Minibinder design against dihydroneopterin aldolase/epimerase

The target is a dihydroneopterin aldolase/epimerase domain-containing protein from Betaproteobacteria.

Target sequence: MLAEIFLRDFVFDCFIGIHDFERGVRQRMQLNIVLQVTRMVPPRDDIALVLDYDYLRLQTLALVKDRVFETQEYLLGKVVDIAFGHPEVIGVLVETCKPDVYPDSAGVGCRLRLSRDEYQALRQQGAWLAD

Starting binder sequence: SLREEFIRELEAEEPQAGGLFAQIVRRMARVAQEMAEGNSPELREEYADLYESLVSLSPNVGGAAQRIVQRYLELLQ

Predicted complex (target, then binder):
């Protein structure tokens, strides 16, 4: 069985960007996460038998608290690290979006689809985040 | 509205800074309306954070854009 758990259209504030006018300005960030997992339907109605997804929101808020980011790509990489922190996650689709950049666009963002095997290979090769 | 006029003027001057300004001042207006309906520590904190962002924007934009932001700040007082 291949199943998905998602966090959809999660909006939070963060400090992000390289422009002078962005310094000290809280910007909205919209996050979408899909987790690929191998089990979903529990044999009984028991919270202990399902994947707890609360860590996605909680750890993202902790990640961006009192911290300045330069790029969406780096923030996205950090969110991928969060998503793979649960051992049952075998793949992810992560998207960040800055909805307030242009008055005539709904937003500018980046999206990454990654299997756990690809993720581990990138880390082993030193081709992932250094910190 | 007067807020929307400031937004249009700033977006014409500096589109990206104008976008940040727009989201800040629109959210401030929404929070102020919600506070009038039921004040809370969370709403007060959100408003203060938005005001701080607006203050931070002012010195980091160009001259004409800075004047627009500064005039809006004066109206909030």
């Amino acid at each position: 069985m291949l199943a998905e758990i998602f966090l959809r259209d999660f909006v939070f504030d963060c400090f992000i960007g390289i422009h002078d006018f962005e310094r000290g300005v809280r910007q909205r960030m919209q996050l979408n996460i899909v987790l690929q997992v191998t089990r979903m339907v529990p044999p009984r109605d028991d919270i202990a038998l399902v994947l707890d997804y609360d860590y996605l929101r909680l750890q993202t808020l902790a990640l961006v608290k009192d911290r300045v980011f330069e790029t969406q790509e780096y923030l996205l990489g950090k969110v991928v690290d969060i998503a793979f922190g649960h051992p049952e996650v075998i793949g992810v689709l992560v998207e960040t979006c800055k909805p307030d950049v242009y008055p005539d666009s709904a937003g500018v963002g980046c999206r990454l689809r990654l299997s756990r095997d690809e993720y581990q290979a990138l880390r082993q090769q030193g081709a992932w985040l250094a910190d | 509205s007067l807020r929307e006029e400031f937004i249009r003027e700033l977006e014409a001057e500096e589109p990206q800074a104008g976008g940040l300004f727009a989201q800040i001042v629109r959210r401030m207006a929404r929070v102020a309306q919600e506070m009038a309906e039921g004040n809370s520590p969370e709403l007060r904190e959100e408003y203060a954070d938005l005001y701080e962002s607006l203050v931070s924007l002012s010195p980091n934009v160009g001259g004409a854009a800075q004047r627009i932001v500064q005039r809006y700040l004066e109206l909030l007082q």

All structures and outcomes here are computed predictions, not measurements, and real binding may differ.

Round 1. Gln23→Ser, in the binder's helix 2, is predicted to improve binding. Glutamine hydrogen-bonds to the backbone of target Arg26 and rests against target Asp100. Serine gives up the backbone bond and bonds to Asp100 instead, suggesting that a short hydroxyl side chain suits this acidic neighbor. The variant becomes the working design.

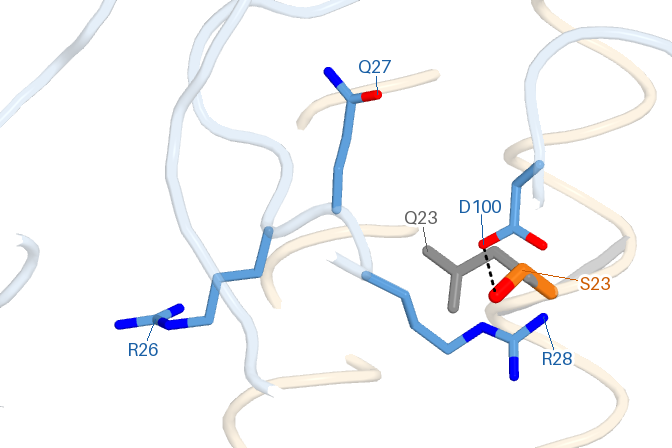
Gln23→Ser, with the old side chain in gray, the new one in orange, and target Arg26, Gln27, Arg28 and Asp100 in blue. In every panel, a dashed line is a polar contact in that particular model; the text goes by what most predictions agree on, which may be fewer bonds.

Round 2. Ser56→Ala + Leu57→Val, in helix 3, is strongly disfavored by the calculation. In the working design, Ser56 hydrogen-bonds to the backbone of target Gly24, and Leu57 lies against target Phe21 and Val25. The variant cannot be placed reliably on the target. Valine may be too short for that hydrophobic patch, but neither mutation is tested alone.

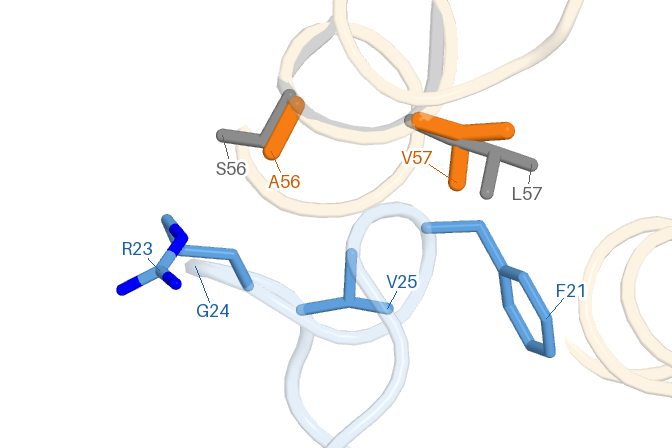
Ser56→Ala + Leu57→Val beside target Phe21, Arg23, Gly24 and Val25.

Round 3. Ile24→Val + Arg27→Asn + Glu52→Asn is far inferior by the score. On helix 2, Ile24 only grazes target Val25, but Arg27 forms a salt bridge with target Asp13. On helix 3, Glu52 forms another with target Arg26. Neutral asparagine can replace neither charge, which may be why no dependable binding arrangement emerges.

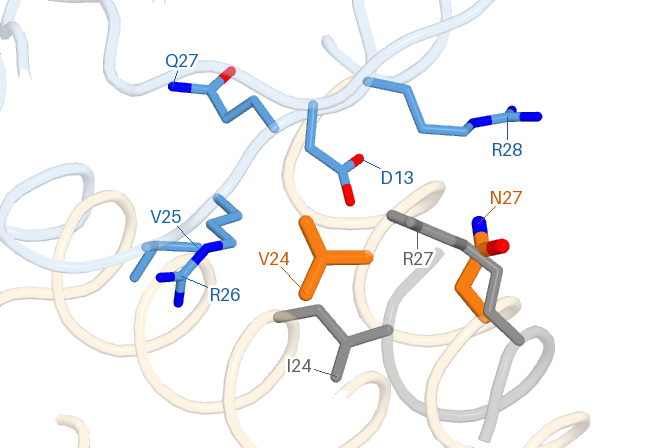
Ile24→Val + Arg27→Asn overlaid on the working design's pose, with target Asp13, Val25, Arg26 and Arg28.

Round 4. Gln16→His + Gly19→Lys, in helix 2, is favored by the calculation. His16 keeps glutamine's contacts with target Phe21 and Tyr102 but not Val101. Where glycine hardly reaches the target, Lys19 lies along its Asp100 to Pro103 loop and hydrogen-bonds to the backbone of its Tyr102 and Ser105. This coverage may outweigh binder Glu11 leaving target Pro103, although the credit cannot be divided. Both mutations are kept.

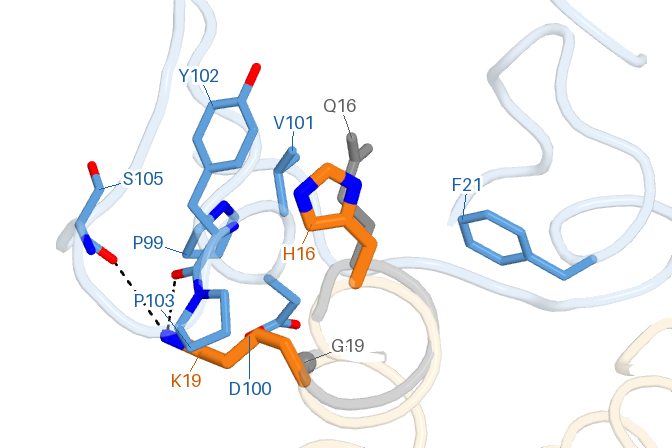
Gln16→His + Gly19→Lys with target Phe21, Pro99 to Pro103, and Ser105.

Round 5. Lys19→Ala is superior by the score and enters the working design. Alanine loses lysine's hydrogen bonds but still touches target Tyr102 and Pro103, and binder Glu11 returns to Pro103. More contacts are not always better: immobilizing a flexible, charged side chain may cost more than its bonds repay, and alanine also suits a helix.

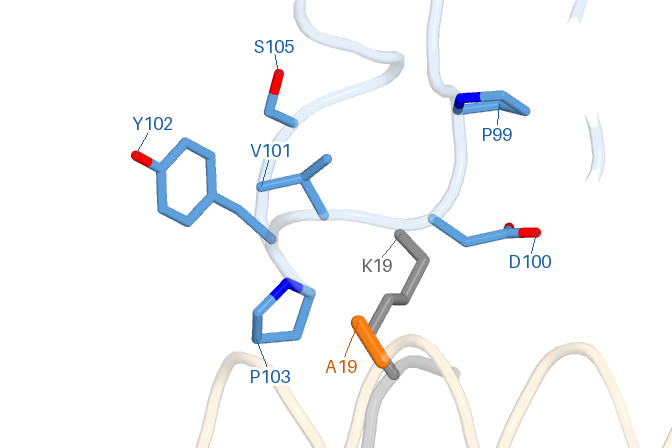
Lys19→Ala beside target Pro99 to Pro103 and Ser105.

Round 6. His16→Glu + Ala17→Leu + Ala19→Thr, all in helix 2, is predicted to impair binding. Glu16 keeps target Tyr102 but loses Phe21, which Leu17 touches as alanine does. Thr19 trades target Pro103 for Asp100 and Val101. Binder Glu11 also leaves Pro103, while binder Asn60 gains a bond to the backbone of target Arg23. Leucine may be too bulky here, but its effect is not isolated.

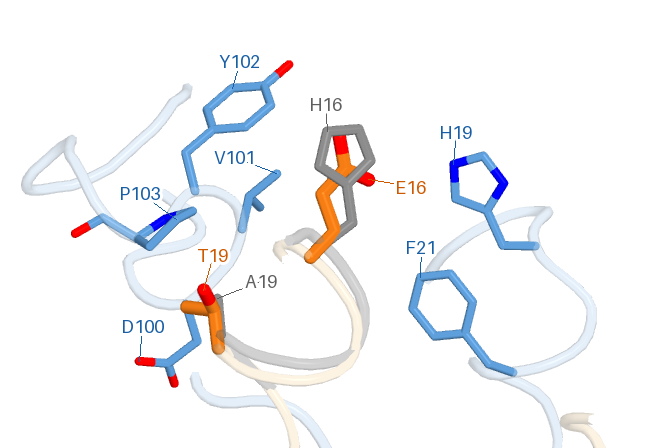
His16→Glu + Ala19→Thr with target His19, Phe21 and Asp100 to Pro103.

Round 7. With Ser23→Leu, the calculation strongly disfavors the design and finds no convincing complex. Leucine cannot reproduce serine's hydrogen bond to target Asp100 and would put a greasy group beside a carboxylate. Since the sizable but polar glutamine is accommodated here, lost polarity seems a likelier cause than size alone.

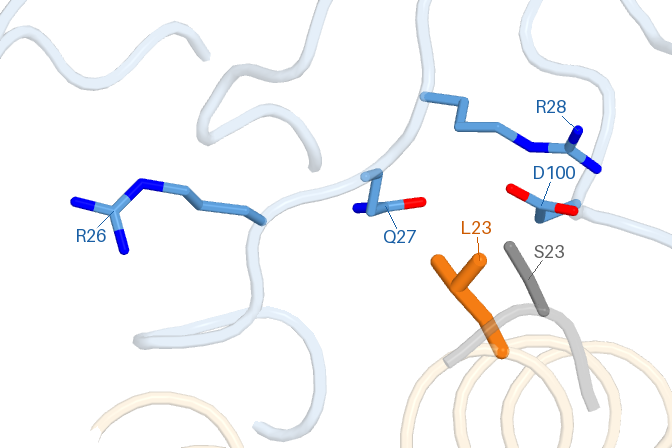
Ser23→Leu near target Arg26, Gln27, Arg28 and Asp100.

Round 8. Ala19→Thr, now on its own, leaves predicted binding about the same. Threonine again exchanges target Pro103 for Asp100 and Val101. Binder His16 moves from target Tyr102 to Val101, and binder Glu11 loses Pro103. Gains and losses apparently balance, so threonine alone is unlikely to explain round 6. The working design keeps alanine.

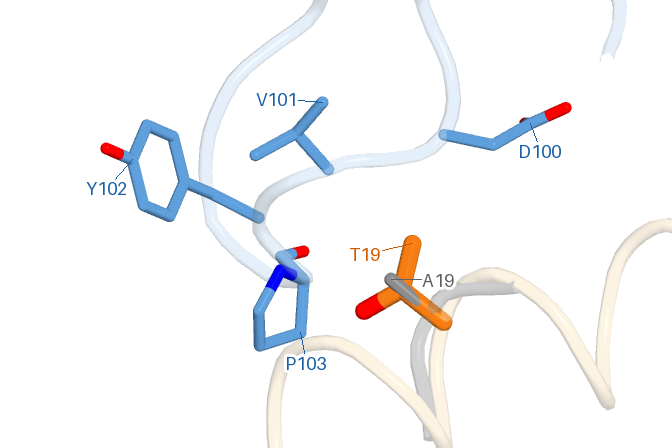
Ala19→Thr against target Asp100, Val101, Tyr102 and Pro103.

Round 9. Leu20→Ile + Asp49→Trp, in helices 2 and 3 respectively, is inferior by the score. Leu20 spans target Phe21, Val25 and Gln27, whereas isoleucine misses Val25. Tryptophan touches target Asp13 and Arg26 but forfeits aspartate's salt bridge to Arg26. Binder His16 and Ala19 also slip off target Tyr102 onto neighboring residues. Any of these losses could contribute.

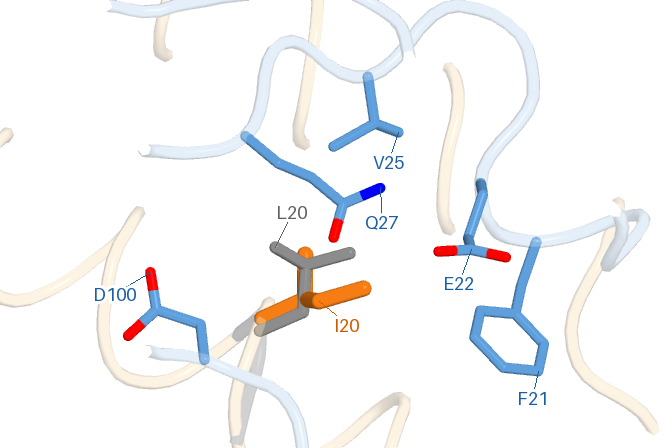
Leu20→Ile among target Phe21, Glu22, Val25, Gln27 and Asp100.

Round 10. Asp49→Trp alone is predicted to impair binding severely. The binder shifts, and target Arg26 loses its salt bridges to binder Asp49 and Glu52 as well as its backbone bond to binder Ser53. The large ring probably disrupts this whole polar cluster. The contacts do not establish why the damage is milder alongside Ile20.

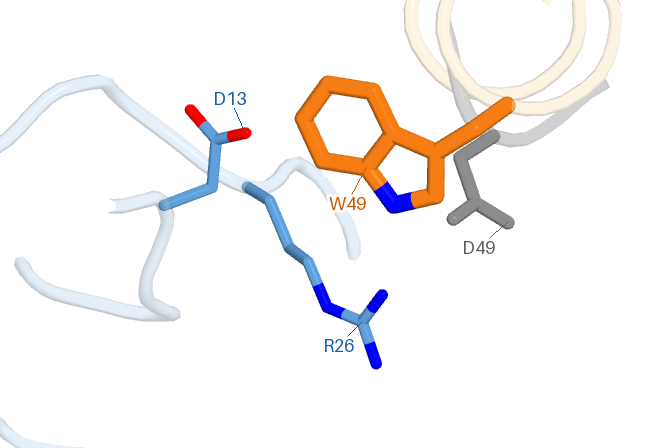
Asp49→Trp with target Asp13 and Arg26.

Round 11. Ala17→Gln makes the design far inferior by the score. Alanine sits directly against target Phe21, and with glutamine the model cannot settle on a trustworthy placement. A long polar side chain is probably ill suited to this close contact with an aromatic ring.

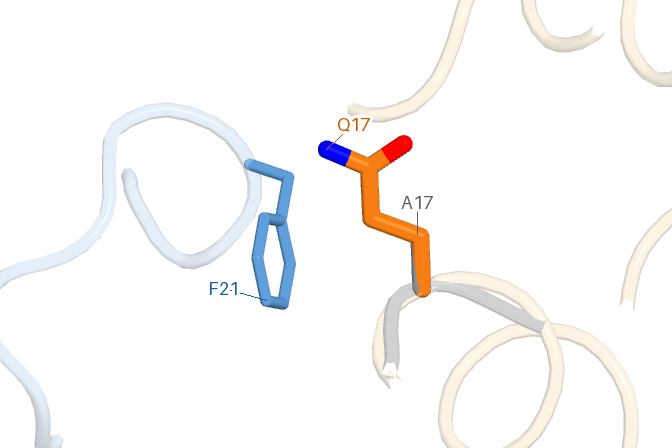
Ala17→Gln overlaid on the working design's pose, next to target Phe21.

Round 12. His16→Pro is heavily disfavored by the calculation. Proline retains contact with target Phe21 but loses Tyr102, and binder Asn60 lets go of target Asp20. Proline has a constrained backbone and no amide hydrogen, so it may distort the start of helix 2 and alter how helix 3 meets the target.

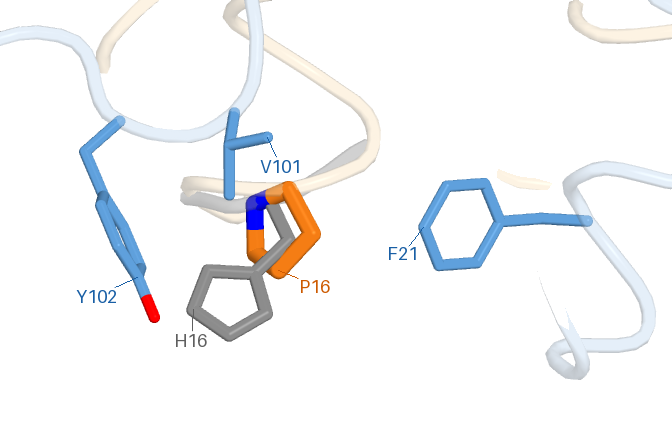
His16→Pro beside target Phe21, Val101 and Tyr102.

Round 13. Ala17→Gly + Leu20→Ala + Asn60→Asp is predicted to impair binding greatly. All three original residues touch target Phe21, and Asn60, on helix 3, also bonds to the backbone of target Asp20. The variant yields no reliable complex to inspect. Plausibly, the smaller side chains uncover Phe21 while the new aspartate repels Asp20.

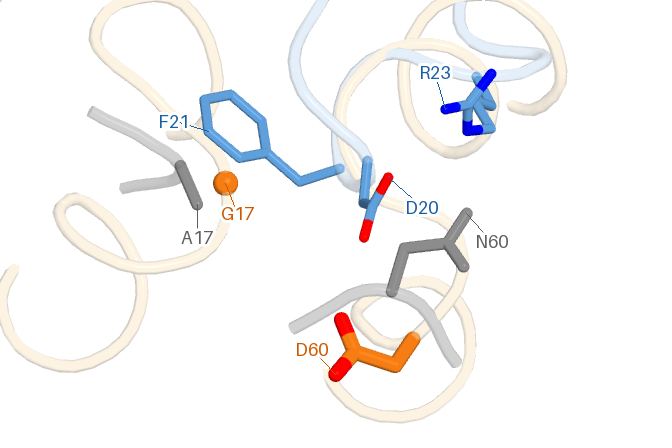
Ala17→Gly + Asn60→Asp overlaid on the working design's pose, with target Asp20, Phe21 and Arg23.

Round 14. Ala19→Met + Ser23→Arg is markedly inferior by the score. Methionine keeps alanine's contacts and adds target Asp100. Arginine abandons serine's bond to Asp100 for a salt bridge with target Asp13, which brings it close to the positive target Arg28. Binder Arg27 and Asp49 also lose packing contacts. Charge repulsion may outweigh the new bridge, though methionine could share the blame.

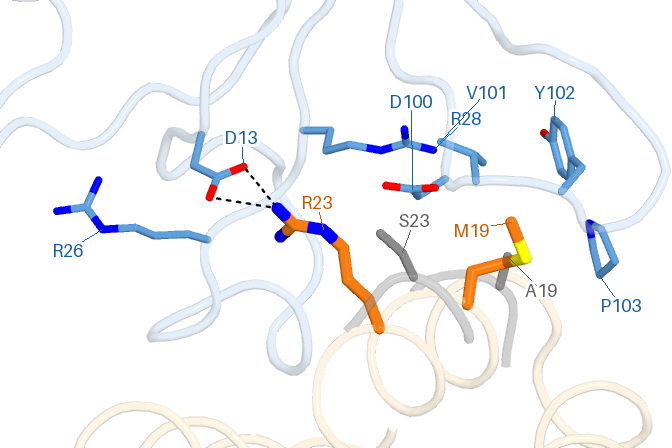
Ala19→Met + Ser23→Arg with target Asp13, Arg26, Arg28 and Asp100 to Pro103.

Round 15. For Ile24→Glu + Ser56→Thr, the prediction is badly impaired binding. Like isoleucine, Glu24 only brushes the target. Thr56 adds contact with target Val25 but loses serine's bond to the backbone of target Gly24. These modest changes do not explain so large a drop. Threonine's branch may crowd the target loop, or glutamate may disturb the binder's own packing.

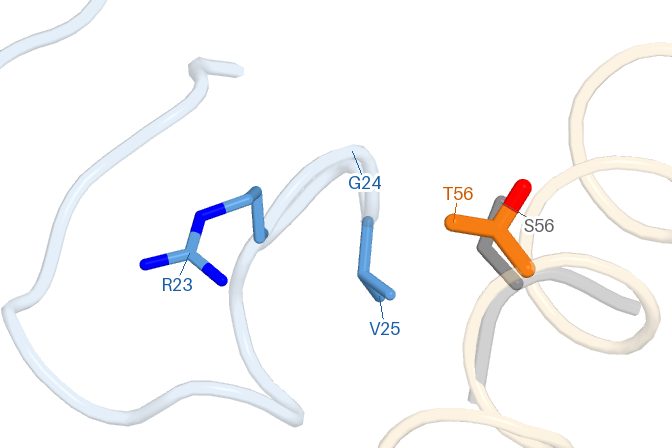
Ser56→Thr against target Arg23, Gly24 and Val25.

Round 16. His16→Glu + Ala17→Val + Ser56→Ala is favored by the calculation, and all three mutations are kept. Glu16 touches target Tyr102 but no longer Phe21, while Val17 preserves alanine's contact with that ring. Ala56 rests on target Gly24 without serine's hydrogen bond, so that bond appears dispensable, which casts suspicion on Leu57→Val in round 2. Valine may fit better than the leucine of round 6, but no single mutation can be credited.

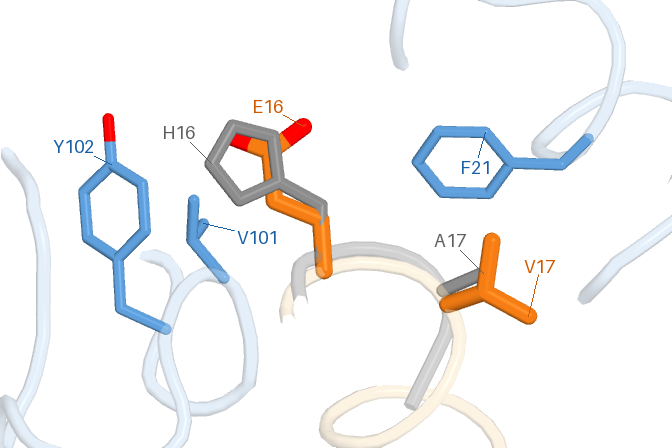
His16→Glu + Ala17→Val beside target Phe21, Val101 and Tyr102.

The best design overall comes from round 16 and differs from the start by Gln16→Glu + Ala17→Val + Gly19→Ala + Gln23→Ser + Ser56→Ala. It is far superior to the start by the score, and its interface is predicted with confidence.

Final binder sequence: SLREEFIRELEAEEPEVGALFASIVRRMARVAQEMAEGNSPELREEYADLYESLVALSPNVGGAAQRIVQRYLELLQ

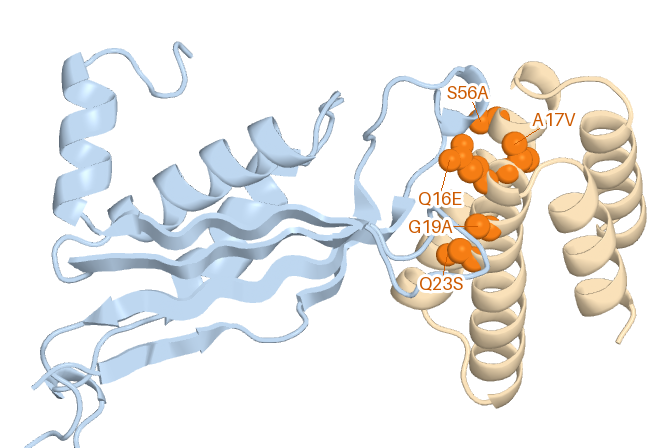
The whole final complex, with the target in pale blue, the binder in pale orange and the side chains that differ from the start as orange spheres.

Against this target, the predictions favor hydrophobic cover for its Phe21 and Val25, supplied by binder Leu20 and Leu57 and a compact nonpolar residue, valine or alanine, at position 17. They also favor keeping the polar partners around that patch: binder Asp49, Glu52 and Ser53 for target Arg26, binder Arg27 for target Asp13, and binder Asn60 for the backbone of target Asp20.

Along the target's Asp100 to Pro103 loop, the predictions favor serine at binder position 23 and alanine or threonine at 19, with glutamate or histidine workable at 16. Binder position 56, facing target Gly24, does well with alanine or serine. Single mutations warn against proline at 16, glutamine at 17, leucine at 23 and tryptophan at 49. Combined mutations suggest, less certainly, that one should avoid shortening the two leucines, removing the salt bridges or placing like charges beside target Asp20 and Arg28.